The target is an AraC family ligand binding domain-containing protein from Alcaligenes faecalis, possibly a single domain of it.

Target sequence: MPWLDASDPFPDLTDHHVLGIAARLAQHDSGLHQHPWGQILYTHSGCITVTLDQQLCLLPPGRLIWIPALLPHQAQMSEQVDYRSVYLDPTHYP

Starting antibody Fv: VH: EVQLVESGGGLVQPGGSLRLSCAASGFSIRLSNMHWVRQAPGKGLEWVGALISPTVTEYNSNLKSRFTISRDTSKNTVYLQMNSLRAEDTAVYYCARDKLFLIGLEIAYWGQGTLVTVSS VL: DIQMTQSPSSLSASVGDRVTITCRASESISYNLSWYQQKPGKAPKLLIYNVNSLLSGVPSRFSGSGSGTDFTLTISSLQPEDFATYYCKQRYYNKDTFGQGTKVEIK

Backbone model:
Amino acid sequence: MPWLDASDPFPDLTDHHVLGIAARLAQHDSGLHQHPWGQILYTHSGCITVTLDQQLCLLPPGRLIWIPALLPHQAQMSEQVDYRSVYLDPTHYP
Amino acid sequence: EVQLVESGGGLVQPGGSLRLSCAASGFSIRLSNMHWVRQAPGKGLEWVGALISPTVTEYNSNLKSRFTISRDTSKNTVYLQMNSLRAEDTAVYYCARDKLFLIGLEIAYWGQGTLVTVSS
Amino acid sequence: DIQMTQSPSSLSASVGDRVTITCRASESISYNLSWYQQKPGKAPKLLIYNVNSLLSGVPSRFSGSGSGTDFTLTISSLQPEDFATYYCKQRYYNKDTFGQGTKVEIK
Repeated sequence: MPWLDASDPFPDLTDHHVLGIAARLAQHDSGLHQHPWGQILYTHSGCITVTLDQQLCLLPPGRLIWIPALLPHQAQMSEQVDYRSVYLDPTHYP
Repeated sequence: EVQLVESGGGLVQPGGSLRLSCAASGFSIRLSNMHWVRQAPGKGLEWVGALISPTVTEYNSNLKSRFTISRDTSKNTVYLQMNSLRAEDTAVYYCARDKLFLIGLEIAYWGQGTLVTVSS
Repeated sequence: DIQMTQSPSSLSASVGDRVTITCRASESISYNLSWYQQKPGKAPKLLIYNVNSLLSGVPSRFSGSGSGTDFTLTISSLQPEDFATYYCKQRYYNKDTFGQGTKVEIK
């Protein structure tokens, strides 16, 4: 499973059924969005504020959150975080 | 290589209907957010809508009542159904696809467009 | 829907000029702003996402800045291939809105 940063071309999820992304980020807001794949979201450092279905969750280091496919969500970070996401084909990983 | 090829454009009378097709290759539309964007001659870009899944769609509020986006995954094809067409719907219609970037999604792949002309 | 207003609607410039295009959102969109380039007869091409992130292959003379409601695209030294129409676009509430475009013409 490859880990990619923001400057790399990202492979299509359909080629791998799973895709990992790692980056250091600051002062970011994803906006409210949704996508057809599932997502595991966590950090190695820093906290992310995650809005899921209108509920606010704080995500400190050492915790992860599962975001099912098609679920509207928003991730916000006001300080530097060591961001990690794993995107999953829901057909392959129900 | 990602490719998007629109078809089905042409001349149609006001009040008529038309279905556009977007044949996709190099990726599966099942795991893609797909968009339609139009551009009237000499005018700017106007987002028509997006399809995330068969049950999850979003539309430009002004077009929602007349336009429907659907797909056929077995043909890897997205459709735009346009009803009750008006002269102001005359435009080049582009099919587009989101690309996953670090934290989000953004339209990065475009077809070459198909021209729809609504005229008596 | 969130409205995006670009300024100016057109401009004339010479090769080597610094060009600045602005985009204003009708409400805060945080950092959810992208810039597109379109040449006549061609589909638009994504240049910048997330305000200031350049796509691979986009020349470093392009830069973006801003947050909230006010955003700027800058071309530090205009090149012949940069004469085109530029659009901003937002996606904050799962719906996209383009600005009306800015045509950059040769002087």

The site combines loops, notably His28 to Trp37, with strand residues such as Leu25 and Tyr87. Antibody residues are marked HC (heavy chain) or LC (light chain) and numbered sequentially along each chain; unmarked residues belong to the target. All structures and outcomes here are computed rather than measured, so real binding may differ.

Trial 1 introduces HC R97N in CDR-H3, where the arginine makes no stable target contact. Predicted affinity is essentially unchanged, and the starting design stays. The asparagine also makes no lasting contact, which may explain why the swap matters little.

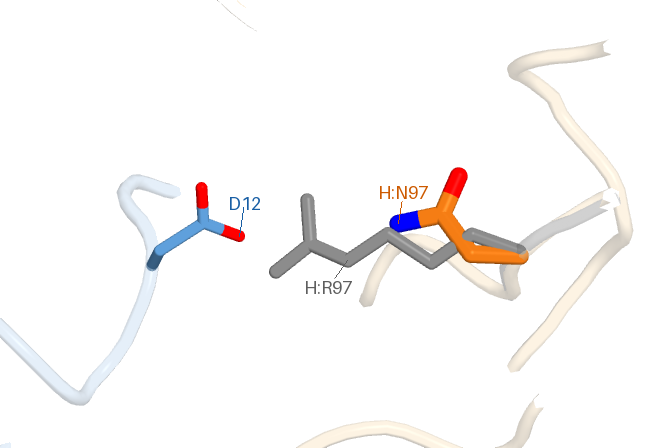
HC R97N near Asp12, with the old side chain in gray, the new one in orange and target residues in blue. Here and below, any dashes link polar atoms that lie close in one sampled model; the text goes by what most predictions agree on, which may be fewer bonds.

Trial 2 tests LC S30K in CDR-L1, replacing a serine that rests against Asp29 and hydrogen bonds to it. The predicted effect is neutral, and the serine is kept. The lysine only grazes Asp29, Gln74 and Gln76, forming no salt bridge despite its charge.

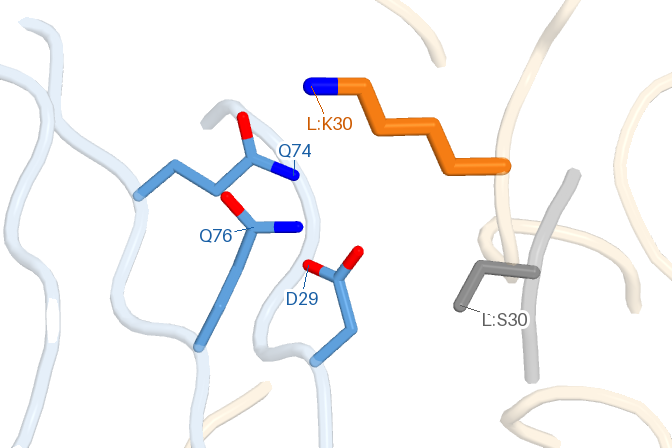
LC S30K with Asp29, Gln74 and Gln76.

In trial 3, HC I103L changes a CDR-H3 isoleucine lying against Leu25 and His28. Predicted affinity increases, making this the best design so far. The leucine contacts Ala6 and His28. Nearby, HC Lys99 gains a salt bridge with Asp12, and both it and HC Leu100 hydrogen bond to the Phe10 backbone. Moving the side-chain branch away from the backbone may let the loop settle better.

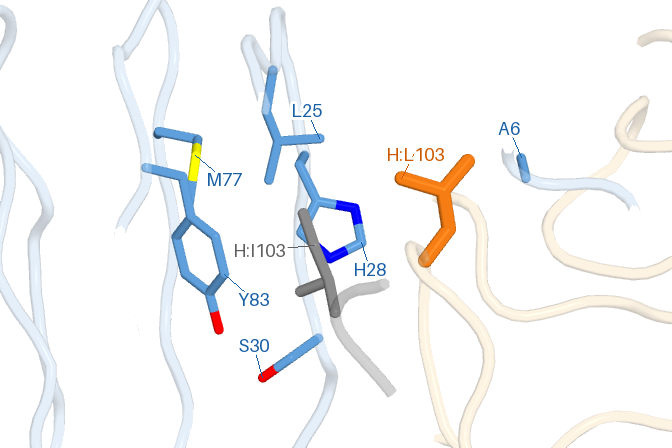
HC I103L with Ala6, Leu25, His28, Ser30, Met77 and Tyr83.

Trial 4 adds HC L102G, removing a side chain that touches Ala6, Phe10, Ala23 and Leu25. The predicted effect is positive, and the mutation is carried forward. The glycine itself makes only light contact, and the HC Lys99 salt bridge and HC Leu100 hydrogen bond are lost. However, HC Leu103 now reaches Leu41 and Ala75 and forms a backbone hydrogen bond with His28. The space and flexibility of glycine probably let its neighbor sit deeper.

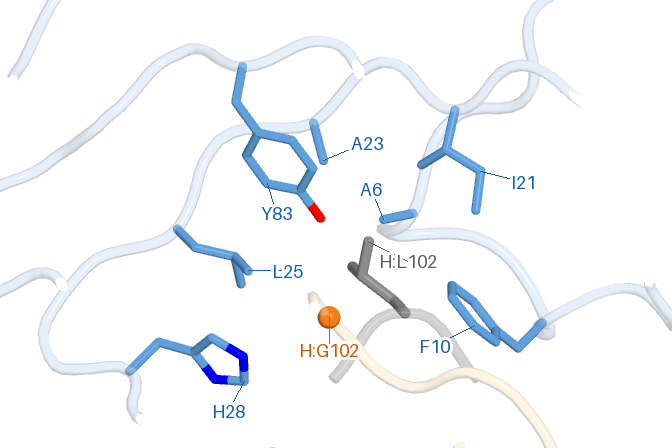
HC L102G with Ala6, Phe10, Ile21, Ala23, Leu25, His28 and Tyr83.

Trial 5 makes HC F101L, at a phenylalanine that only brushes Phe10 and His28. Predicted affinity increases, and this variant becomes the best design so far. The leucine sits firmly against Phe10, suggesting that an aliphatic side chain fits this hydrophobic spot better than a rigid ring.

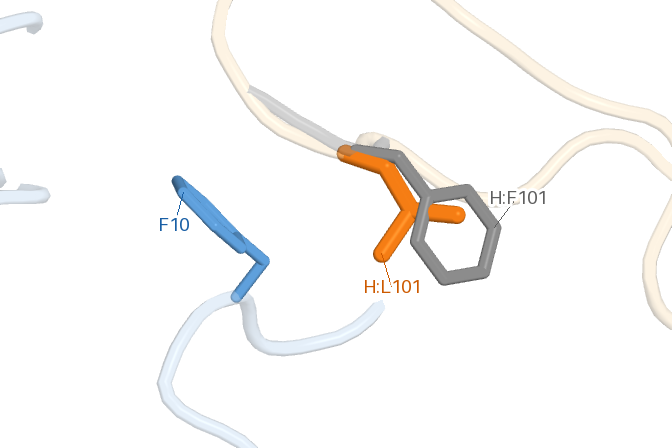
HC F101L with Phe10.

Trial 6 introduces HC G104R, where the glycine lies in slight contact with His28, Ser30 and His33. The predicted effect is strongly negative, and the mutation is dropped. The arginine contacts Ser30 and hydrogen bonds to its backbone, but HC Leu103 loses Leu41 and its backbone hydrogen bond to His33. HC Lys99 also loses its bond to Phe10. The added bulk seems to displace the loop.

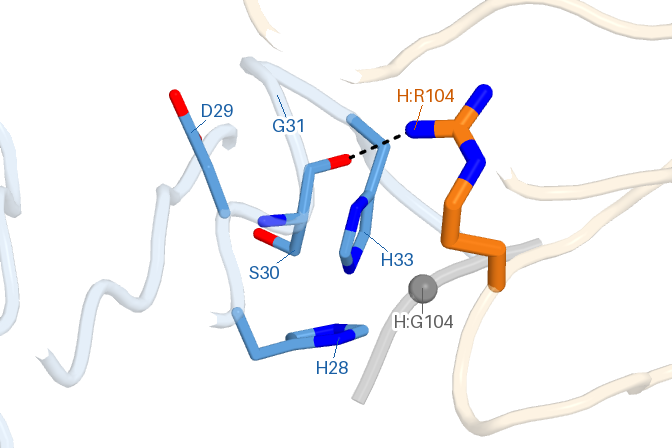
HC G104R with His28, Asp29, Ser30, Gly31 and His33.

In trial 7, HC L101S replaces the leucine resting on Phe10. Predicted affinity decreases sharply, so the leucine stays. The serine scarcely reaches Ala6 and Phe10, and the same HC Lys99 and HC Leu103 contacts disappear as in trial 6. A small polar group cannot cover the Phe10 ring, and that contact probably helps hold the whole loop in place.

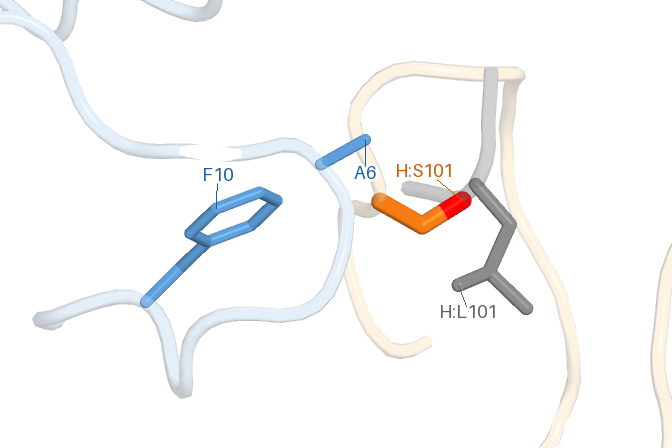
HC L101S with Ala6 and Phe10.

Trial 8 tests LC S56R in CDR-L2, where the serine just grazes Ser7. Predicted affinity holds steady, and the mutation is not adopted. The arginine comes near Asp5 without forming a salt bridge, consistent with a position at the edge of the interface.

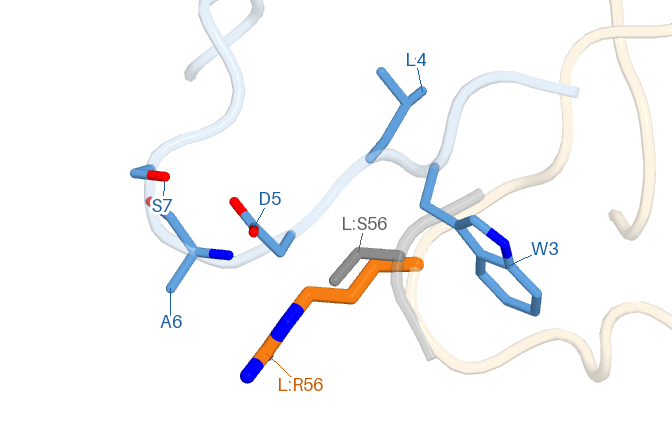
LC S56R with Trp3, Leu4, Asp5, Ala6 and Ser7.

Trial 9 makes HC L103G. The leucine it replaces contacts His28, Leu41, Ala75 and Tyr83, and its backbone hydrogen bonds to His28 and His33. The predicted effect is negative and large, and the leucine is retained. Glycine keeps only faint contact with His28, Ser30, His33 and Tyr83 and makes neither hydrogen bond. The side chain apparently both fills a largely hydrophobic pocket and positions the backbone.

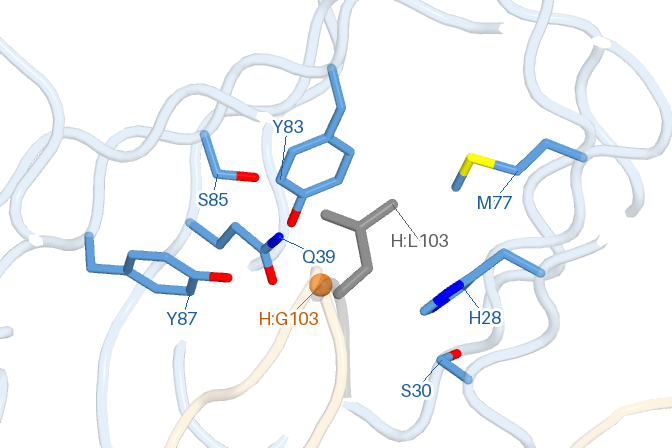
HC L103G with His28, Ser30, Gln39, Met77, Tyr83, Ser85 and Tyr87.

Trial 10, HC L103I, exchanges the same pocket leucine for the original isoleucine, now alongside HC Leu101 and HC Gly102. Predicted affinity decreases steeply, and the best design so far stands. The isoleucine touches His28, Asp29, Ser30, Ala75, Met77 and Tyr83, but misses Leu41 and lacks the backbone hydrogen bonds. Since the two residues are isomers, shape is the likely cause, in line with trial 3.

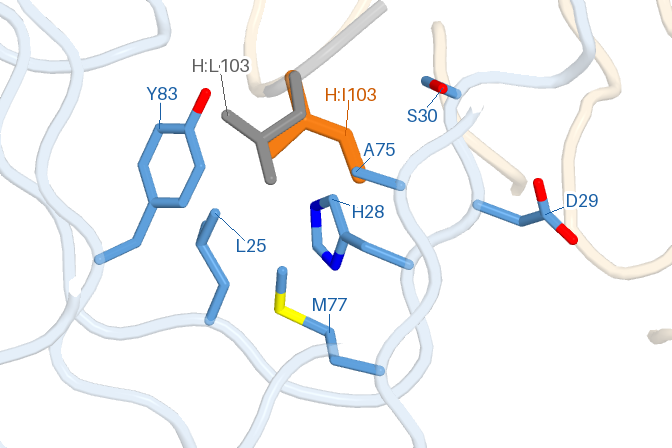
HC L103I with Leu25, His28, Asp29, Ser30, Ala75, Met77 and Tyr83.

Trial 11 introduces HC G104M at the glycine lying lightly against His28, Ser30 and His33. Predicted affinity decreases, and the glycine is kept. Methionine contacts His28 and Ser30, while HC Leu103 loses its bond to His33, LC Tyr31 loses His28, and LC Tyr92 no longer rests on Asp29. Charged and uncharged replacements both cost predicted affinity, which points to crowding or a need for glycine's backbone freedom.

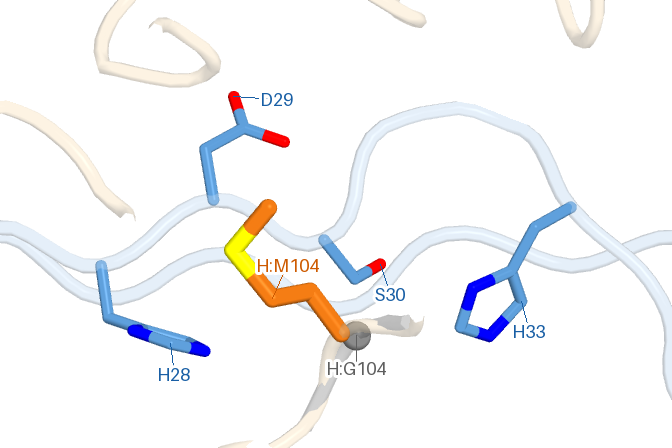
HC G104M with His28, Asp29, Ser30 and His33.

In trial 12, LC S56V replaces the serine that skims Ser7. The predicted effect is negligible, and the serine remains. Valine makes only glancing contact with Asp8 and Pro9. As with arginine, the side chain seems too peripheral to contribute.

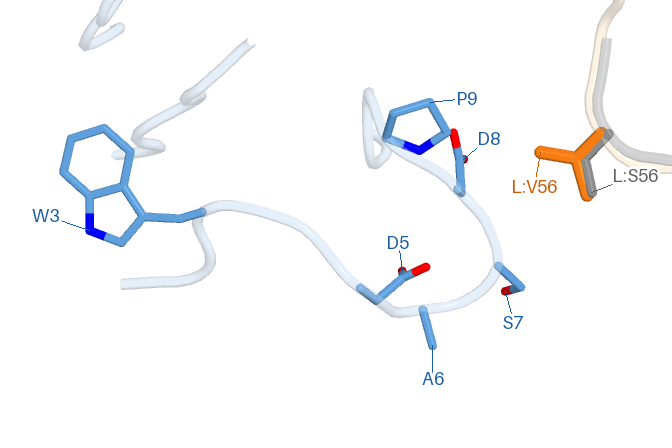
LC S56V with Trp3, Asp5, Ala6, Ser7, Asp8 and Pro9.

Trial 13 tests LC Y31R in CDR-L1, where the tyrosine lies across Gln27, His28 and Asp29. The predicted effect is negative, so the mutation is set aside. The arginine engages only Gln27, through contact and a hydrogen bond to its backbone. LC Asn32 and LC Asn50 lose their bonds to the backbones of Asp29 and Gln27, respectively, and HC Leu103 no longer rests on His28. The flat ring probably supports this target loop better than a flexible side chain does.

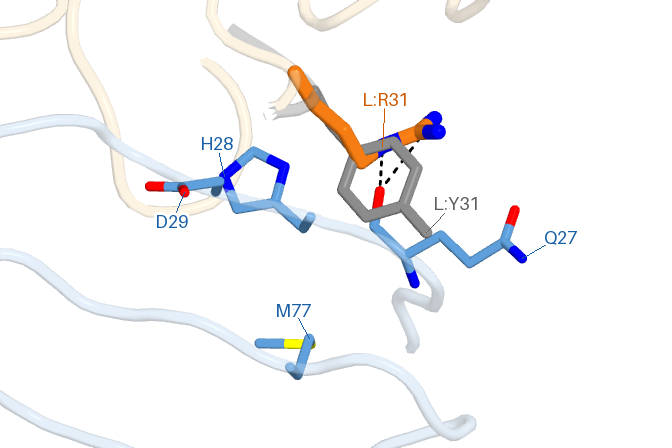
LC Y31R with Gln27, His28, Asp29 and Met77.

Trial 14 makes LC N50R in CDR-L2. The asparagine sits against His28 and hydrogen bonds to it and to the Gln27 backbone. Predicted affinity decreases substantially, and the asparagine stays. Arginine still touches His28 but forms neither bond, and HC Leu103 loses its backbone bonds to His28 and His33. The short amide likely holds His28 in a position that also suits CDR-H3.

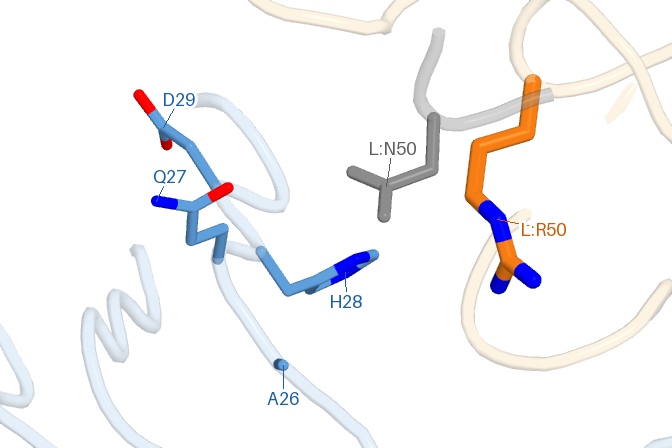
LC N50R with Ala26, Gln27, His28 and Asp29.

Trial 15 introduces HC L103Y, replacing the leucine seated among His28, Leu41, Ala75 and Tyr83. The predicted effect is strongly negative, and the mutation is not kept. Tyrosine retains those neighbors, adds Ser30, Gln39 and Met77, and forms a backbone hydrogen bond with Tyr83. Yet the backbone bonds to His28 and His33 are gone, as is the HC Lys99 bond to Phe10. The ring appears too large to fit without shifting the loop.

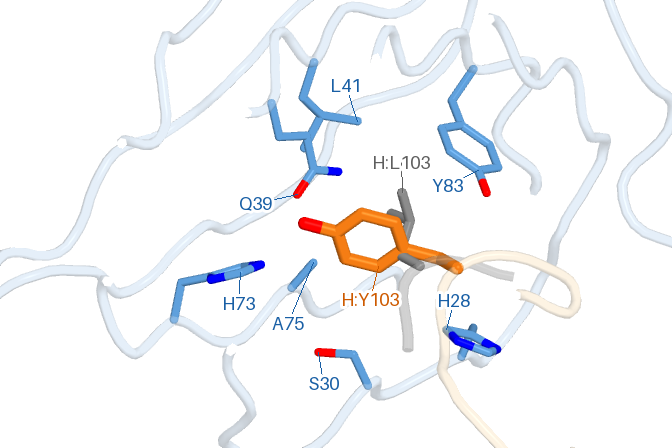
HC L103Y with His28, Ser30, Gln39, Leu41, His73, Ala75 and Tyr83.

The best design overall is that of trial 5, carrying HC F101L, HC L102G and HC I103L. Its predicted affinity is far higher than that of the starting design, and its interface is modelled with confidence.

Final Fv: VH: EVQLVESGGGLVQPGGSLRLSCAASGFSIRLSNMHWVRQAPGKGLEWVGALISPTVTEYNSNLKSRFTISRDTSKNTVYLQMNSLRAEDTAVYYCARDKLLGLGLEIAYWGQGTLVTVSS VL: DIQMTQSPSSLSASVGDRVTITCRASESISYNLSWYQQKPGKAPKLLIYNVNSLLSGVPSRFSGSGSGTDFTLTISSLQPEDFATYYCKQRYYNKDTFGQGTKVEIK

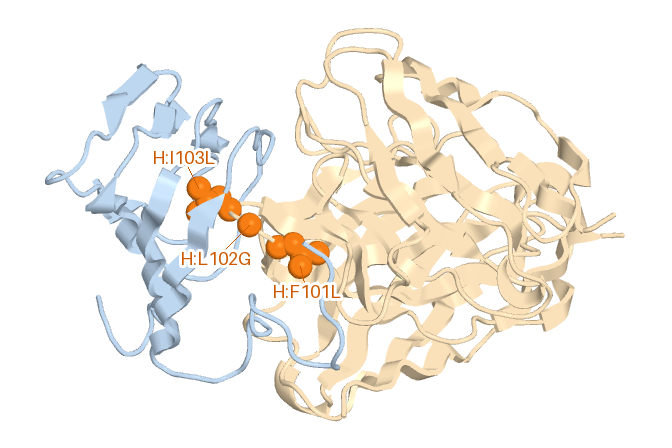
The whole final complex, with the target in pale blue, the antibody in pale orange and the side chains that differ from the start as orange spheres.

For this target, the predictions favor a CDR-H3 that places leucine at HC 103 in the pocket formed by His28, Leu41, Ala75 and Tyr83, with backbone hydrogen bonds to His28 and His33. They favor glycine on either side, at HC 102 and HC 104, and leucine at HC 101 against Phe10. On the light chain, they favor an aromatic ring at LC 31 and a short amide at LC 50 to hold Gln27 to Asp29. The final model also pairs HC Arg30 with Asp89, HC Arg97 with Asp12, and HC Lys99 with Asp8 and Asp12, although no trial isolates the value of these salt bridges. The substitutions tried at LC 30 and LC 56 make little predicted difference.

The predictions disfavor glycine, isoleucine or tyrosine at HC 103, long side chains at HC 104, serine at HC 101, and arginine at LC 31 or LC 50. Here, a side chain that adds contacts of its own tends to lower predicted affinity if it disturbs the hydrogen bonds to the target's Gln27 to His33 loop.